Side-chain swaps in a minibinder against an SCP domain-containing protein

The target is an SCP domain-containing protein from Chitinophagaceae.

Target sequence: MAIDVLKYVNEYRRKKGLSPLVMNNVMNAEALKHSQNMASRRTSFGHNGFDGRSNRISSAISGISEVGENVSMGSTSAKEVVDHWLKSDVHRENIEGHYKITGIGIAADKRGILYFTQIFAMN

Starting binder: MSRRSRRRRVRRTRRLVVAPAPGGRYWAGVEVTEIVTDLDTGRVYYLSAQSWRLRRTLAEALAQ

Predicted complex (target, then binder):
């Protein structure tokens, strides 16, 4: 599902004349863990811990100067979450942002509700 | 025109954020959370976005 989210994000970026984002393994792990923490209720929906995620990413990857994060609860597919984000100006701004690398993670809660996290970074 | 768009109700909150970064620097940015109701289907979904920039000092971060 994460590869499909990236596919739809990069299709949009290509249509806008932007370079594709590239998955980074550290960022994928951070995004997945955050989605798992929201789905398990270890943390609330939102961006709790993004300072920690950003600092770990900055320690592992040289030259990070900008970071962003999109999250979603209740979208049902990779296509749908990207459509929902693109309809929101602030989420679309992250997708169109001056970033090079990304991480994506999805987790389901016990009722099958999906939690999506996409982290963006510029180095 | 929005007549071809799906009808939606959006409840939005916006919050400024400052957080410590490595090397005595600071992240500064904005969080926006949206609760969206699709008015044609009644479905509700939640979105939230953050965008942060690295700043050298707390004063610069607070001045965003």
């Amino acid at each position: 599902m994460a590869i499909d989210v990236l596919k739809y994000v990069n299709e949009y970026r290509r249509k806008k004349g932007l370079s594709p984002l590239v998955m980074n393994n550290v960022m994928n792990a951070e995004a997945l863990k955050h989605s798992q923490n929201m789905a398990s209720r270890r943390t609330s929906f939102g961006h709790n811990g993004f300072d920690g995620r950003s600092n770990r990413i900055s320690s592992a990857i040289s030259g990070i100067s900008e970071v962003g994060e999109n999250v979603s609860m209740g979208s049902t597919s990779a296509k749908e979450v990207v459509d929902h984000w693109l309809k929101s100006d602030v989420h679309r701004e992250n997708i169109e942002g001056h970033y090079k690398i990304t991480g994506i993670g999805i987790a389901a809660d016990k009722r099958g509700i999906l939690y999506f996290t996409q982290i963006f970074a510029m180095n | 025109m929005s007549r071809r768009s799906r009808r939606r109700r959006v409840r939005r909150t916006r919050r400024l954020v400052v957080a410590p970064a490595p090397g005595g620097r600071y992240w500064a940015g904005v969080e926006v959370t949206e609760i969206v109701t699709d008015l044609d289907t009644g479905r509700v979904y939640y979105l939230s976005a953050q965008s942060w920039r690295l700043r050298r000092t707390l004063a610069e971060a607070l001045a965003q």

All structures and outcomes described here come from computation, and none has been measured in an experiment.

1. The swap R53->Y is computed to be unfavorable. On the binder's third strand, R53 rests against the target's E66 and forms a salt bridge with it. Tyrosine still touches E66 but has no positive charge to offer, so the lost charge pair is the likely cost. The starting design remains the running best.

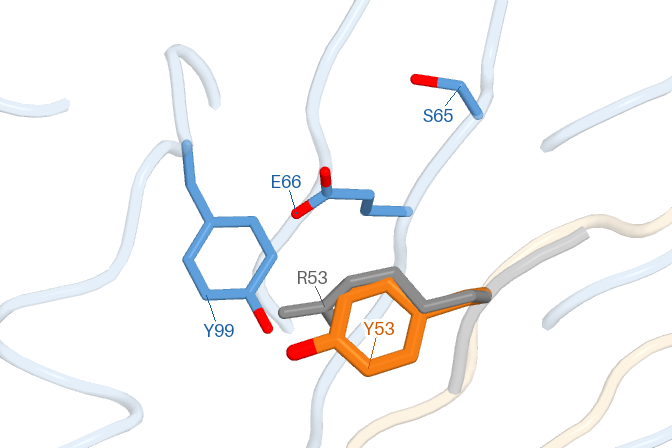
R53->Y beside target S65, E66 and Y99, with the old side chain in gray, the new one in orange and the target's residues in blue. Each close-up shows one of several predicted models, with close polar atoms joined by dashes; only those that persist from model to model count as bonds in the text.

2. L47->K/S48->A ranks lower and is dropped. Both positions lie on the third strand. Lysine keeps leucine's contacts with target H84, W85 and H91 and bonds to the H84 backbone, but it leaves S72 and brings a charge among rings that probably prefer a nonpolar neighbor. Alanine retains serine's backbone hydrogen bonds while giving up the side-chain bond to target H47 and the contact with target F45. The salt bridge from binder R12 to target D89 also disappears. Either swap could be responsible.

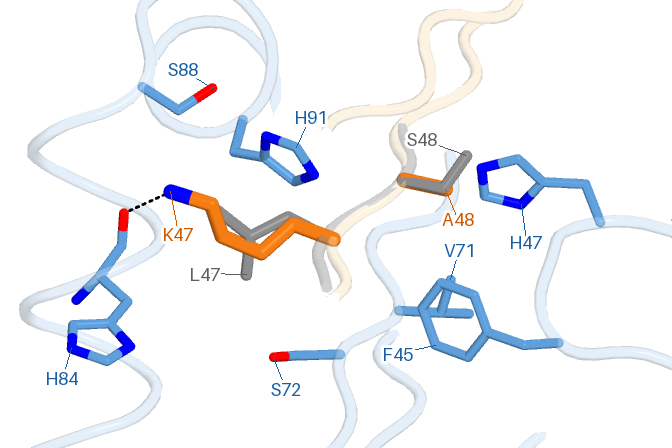
L47->K/S48->A among target F45, H47, S72, H84 and H91.

3. With Q50->Y/L54->N, the binder is predicted to bind more weakly, so neither swap is kept. Tyrosine reproduces glutamine's contacts, lying against target H47 and F50 with backbone bonds to E69 and N94. The clearer change is farther along the third strand, where L54 pairs its backbone with target S65 and asparagine makes no lasting contact. This end of the strand may be fraying, though the two swaps cannot be separated.

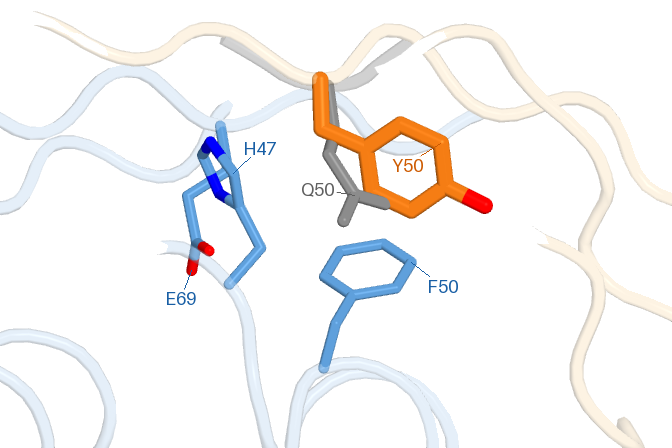
Q50->Y next to target H47, F50 and E69.

4. For E31->Q/Q50->N, the predicted effect is strongly negative. In the running best, E31 on the second strand and Q50 on the third both lean on target H47. Removing one's charge while shortening the other might disturb that arrangement, but the variant cannot be placed reliably on the target, so there are no new contacts to check the idea against. The starting design stays.

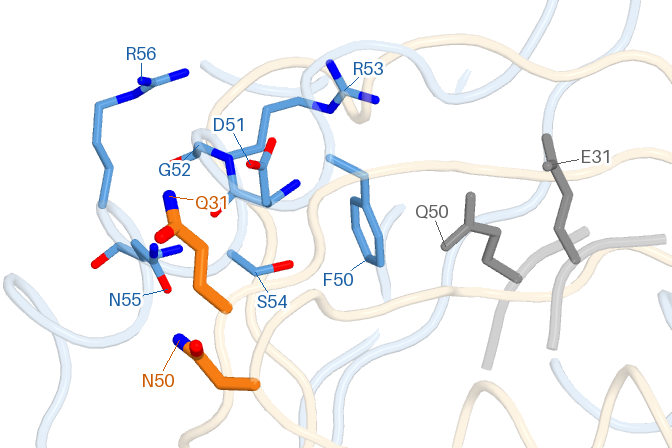
E31->Q/Q50->N, with the variant laid onto the earlier design's pose and target F50 through R56 drawn.

5. P20->Q/Y46->W is predicted to stabilize the complex and becomes the running best. On the first strand, glutamine keeps proline's backbone hydrogen bond to target N55. On the third, tryptophan lies against target F45 and M73 as tyrosine does, with the same backbone bonds. The unchanged contacts do not explain the gain. A larger ring may cover these nonpolar residues better, or glutamine may suit a strand better than proline.

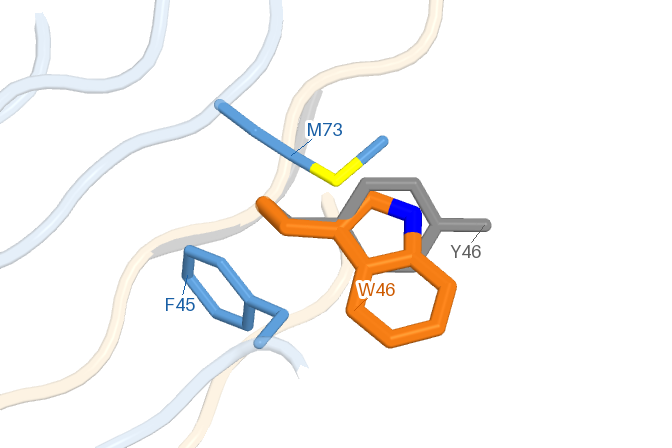
Y46->W beside target F45 and M73.

6. R4->L leaves the ranking essentially unchanged. This position sits in a binder loop, and neither arginine nor leucine makes a persistent contact with the target, which probably explains why so large a change in chemistry matters so little. The running best keeps R4.

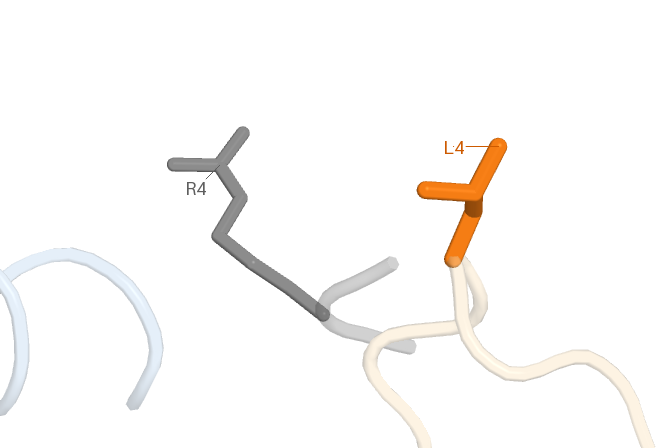
R4->L, with the old binder laid onto the new pose and no target residue near enough to draw.

7. A21->V/R43->A is computed to be highly unfavorable and is discarded. Binder A21, on the first strand, only grazes target N55, whereas R43, on the third, forms a salt bridge with target E80 and a hydrogen bond to the backbone of G74. Losing that polar anchor is a plausible cause. However, the variant has no trustworthy modelled position, and the bulkier valine may contribute too.

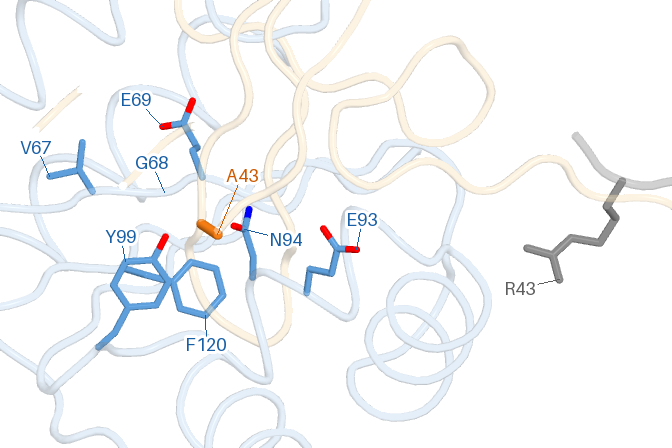
R43->A, with the variant laid onto the earlier design's pose and target residues including V67, E69, E93 and N94 drawn.

8. V32->T/W46->H ranks higher, and both swaps join the running best. On the second strand, threonine keeps valine's contact with target V90, adding a hydroxyl to a similar shape. Histidine still meets target F45 and M73 and pairs with the M73 backbone, though the bond to S72 goes. Elsewhere, binder W52 gains a hydrogen bond to target S54, and binder L54 stops packing against S65. Neither swap can be credited alone, but position 46 evidently does not need a large ring.

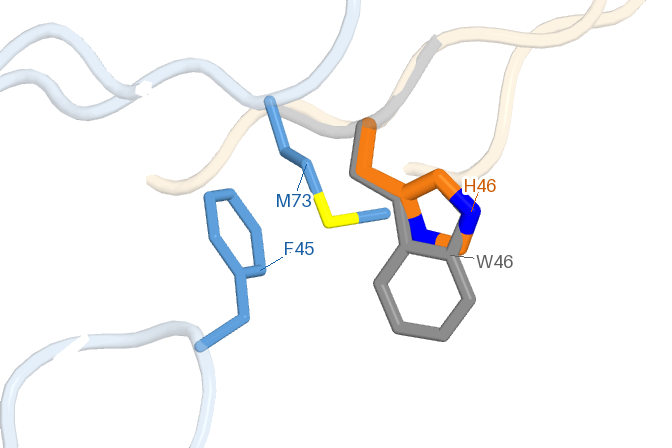
W46->H with target F45 and M73.

9. With W52->F, the design is predicted to bind more tightly, and the swap is carried forward. Phenylalanine preserves this third-strand position's contacts with target F50, D51 and V67, including the backbone pairing with V67. It gives up tryptophan's packing and hydrogen bond with target S54, while binder L54 settles against S65 again. Since this swap comes alone, the gain belongs to it. The smaller, wholly nonpolar ring probably fits better between target F50 and V67, and the S54 bond appears dispensable.

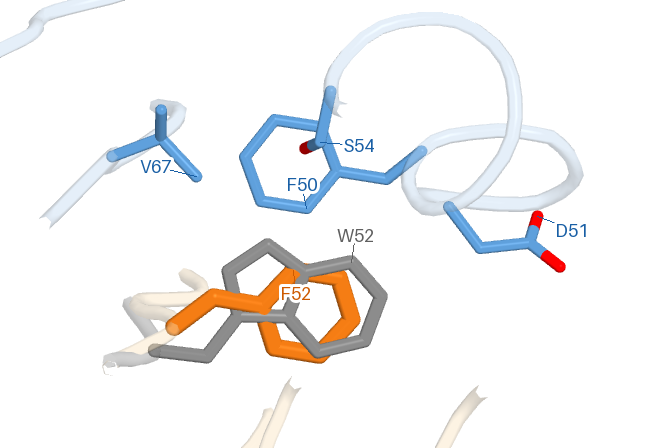
W52->F among target F50, D51, S54 and V67.

10. The predicted effect of Y45->F is about neutral. Without its hydroxyl, this third-strand ring still lies against target G74 and H84 and also reaches S75 and E80. Meanwhile, binder L47 loses touch with target S72 and W85, and binder R8 loses its bond to the K87 backbone. The gains and losses may cancel, and the running best retains Y45.

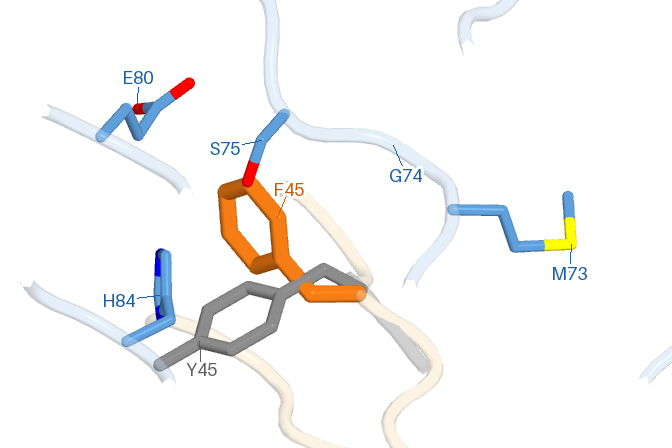
Y45->F near target G74, S75, E80 and H84.

11. H46->D/F52->Y is predicted to destabilize the complex greatly and is not adopted. Both new residues keep their predecessors' partners, with aspartate adding a backbone bond to target S72 and tyrosine reaching S54, so the local contacts do not explain the drop. Farther away, binder R12 loses its salt bridge to target D89. One possibility is the cost of stripping water from polar groups: a carboxylate beside target F45 and M73, or a hydroxyl near target F50 and V67.

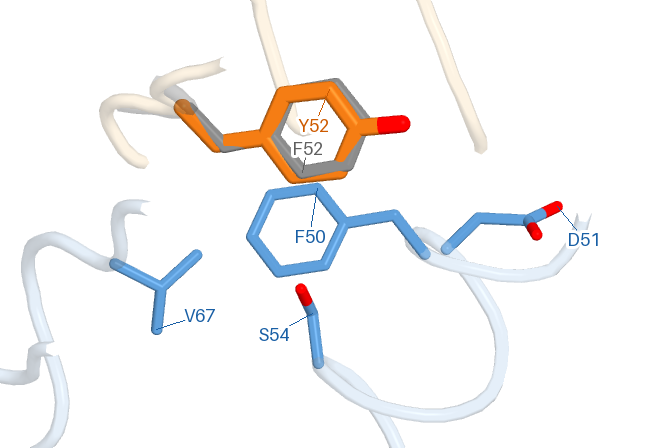
F52->Y beside target F50, D51, S54 and V67.

12. W27->Y/S48->V ranks far lower, leaving the running best as it is. On the second strand, tyrosine keeps a hydrogen bond to target N55 but loses tryptophan's reach to V67. Valine adds packing against target V71, yet cannot make serine's side-chain bond to H47. Binder R12, A19 and Q20 also lose contacts, suggesting that the first strand shifts. Both replacements of S48 so far remove its hydroxyl and fare worse, although each comes with a second swap.

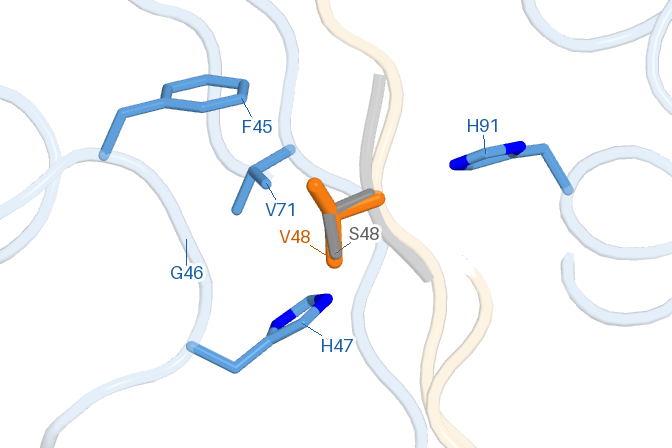
S48->V among target F45, H47, V71 and H91.

13. E34->D/Q50->L is computed to make little difference, and the pair is set aside. On the second strand, the shorter aspartate keeps the hydrogen bond to target S88 and no longer sits close to the like charge of D89. Leucine maintains the contacts with target H47 and F50 and the pairing with E69. Its backbone bond to target N94 is lost, but binder S51 picks up that partner. Glutamine's amide therefore seems inessential at position 50.

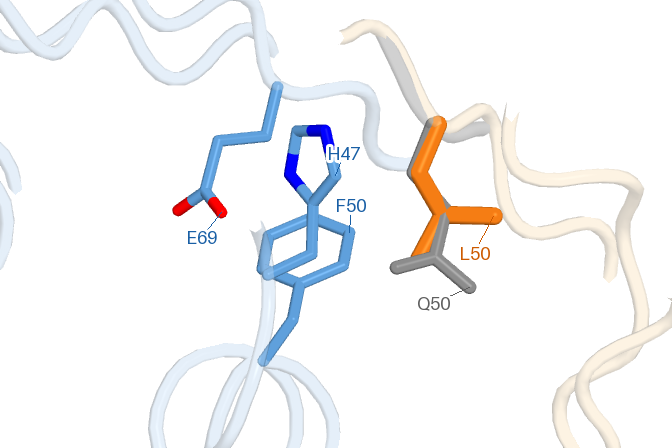
Q50->L with target H47, F50 and E69.

14. H46->L/Q50->E ranks about level with the running best, which stays unchanged. Leucine takes over histidine's contacts with target F45 and M73, and glutamate makes all those of glutamine. The hydrogen bonds at both positions run through the binder's backbone, which may be why they can accept some quite different side chains.

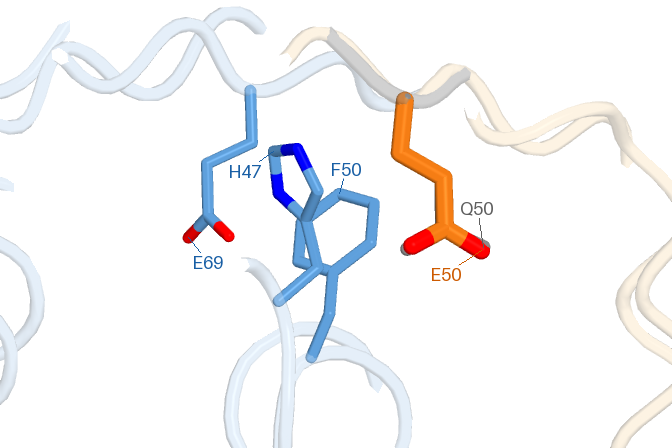
Q50->E near target H47, F50 and E69.

15. L47->P is predicted to bind much more weakly and is rejected. Proline touches only target H91, abandoning S72, H84 and W85, and the neighboring binder H46 loses its backbone pairing with target M73. Proline has no backbone NH, and its ring restricts the chain's shape, so it probably distorts the third strand as well as vacating much of the space that leucine fills.

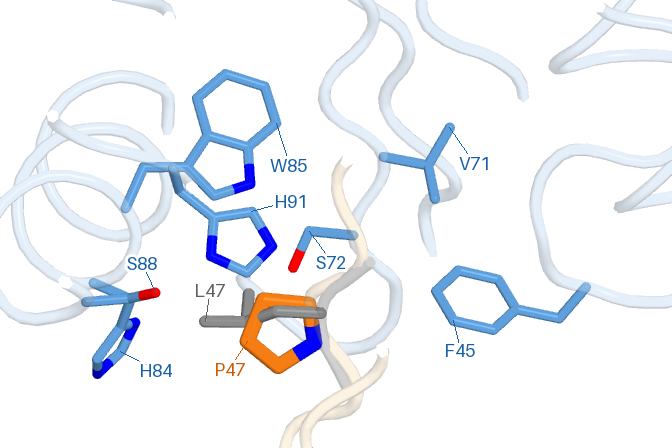
L47->P among target S72, H84, W85 and H91.

16. For A21->R/Q50->F, the predicted effect is strongly negative, and neither swap is kept. Phenylalanine makes the same contacts as glutamine, and arginine only brushes target N55 and S58. Around it, however, binder Q20, P22 and W27 all lose their interactions with target N55. Arginine may be crowding that patch, but the ring at position 50 could share the blame, since tyrosine there also belongs to a lower-ranking pair.

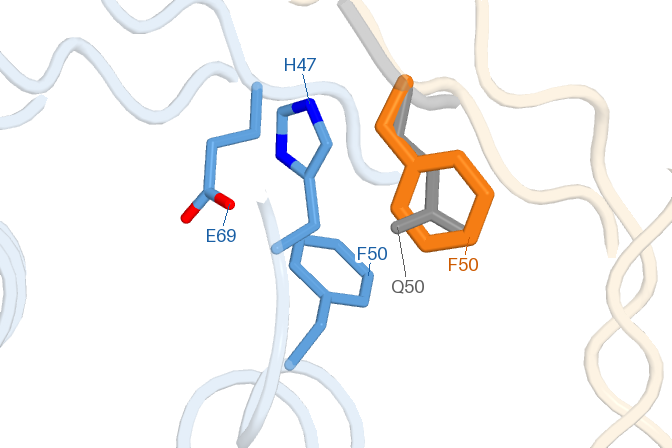
Q50->F beside target H47, F50 and E69.

The best design overall is the one from round 9. It carries P20->Q/V32->T/Y46->H/W52->F, ranks far higher than the start and has a confidently predicted interface.

Final binder: MSRRSRRRRVRRTRRLVVAQAPGGRYWAGVETTEIVTDLDTGRVYHLSAQSFRLRRTLAEALAQ

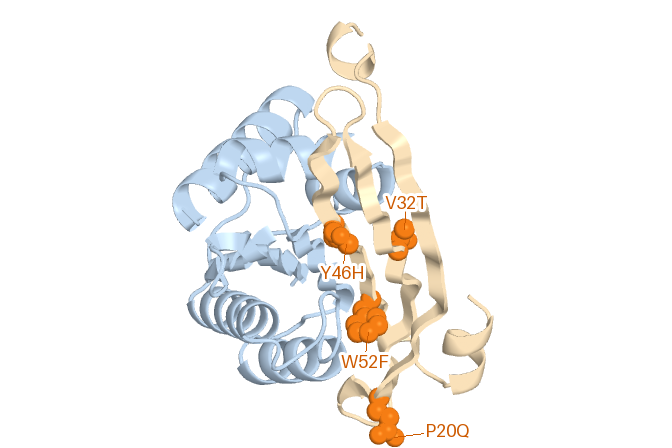
The whole final complex, with the target in pale blue, the binder in pale orange and the side chains that differ from the start as orange spheres.

Against this target, the predictions favor a binder whose third strand pairs with the target's exposed backbone, joining binder positions 46, 48, 50, 52 and 54 to target M73, V71, E69, V67 and S65. Single swaps give the firmest guidance on side chains: leucine at 47 against target H84, W85 and H91, phenylalanine in preference to tryptophan at 52 against target F50 and V67, and a positive charge at 53 opposite target E66.

Paired swaps suggest, less firmly, keeping binder R43 for target E80, the small hydroxyl of binder S48 for target H47, and binder W27 with a small residue at 21 around target N55. Binder Q20 and T32 belong to favorable pairs, but their separate contributions are unknown. There is more freedom at binder position 45, which takes tyrosine or phenylalanine, and apparently at 46, with histidine or leucine, and at 50, with glutamine, leucine or glutamate.

The predictions argue against proline at 47, within the pairing strand. They also disfavor the combinations that put lysine at 47, aspartate at 46 with tyrosine at 52, asparagine at 50 or 54, or an aromatic ring at 50. The favored binder keeps its strand pairing and salt bridges intact and meets the target's nonpolar patches with uncharged side chains of fitting size.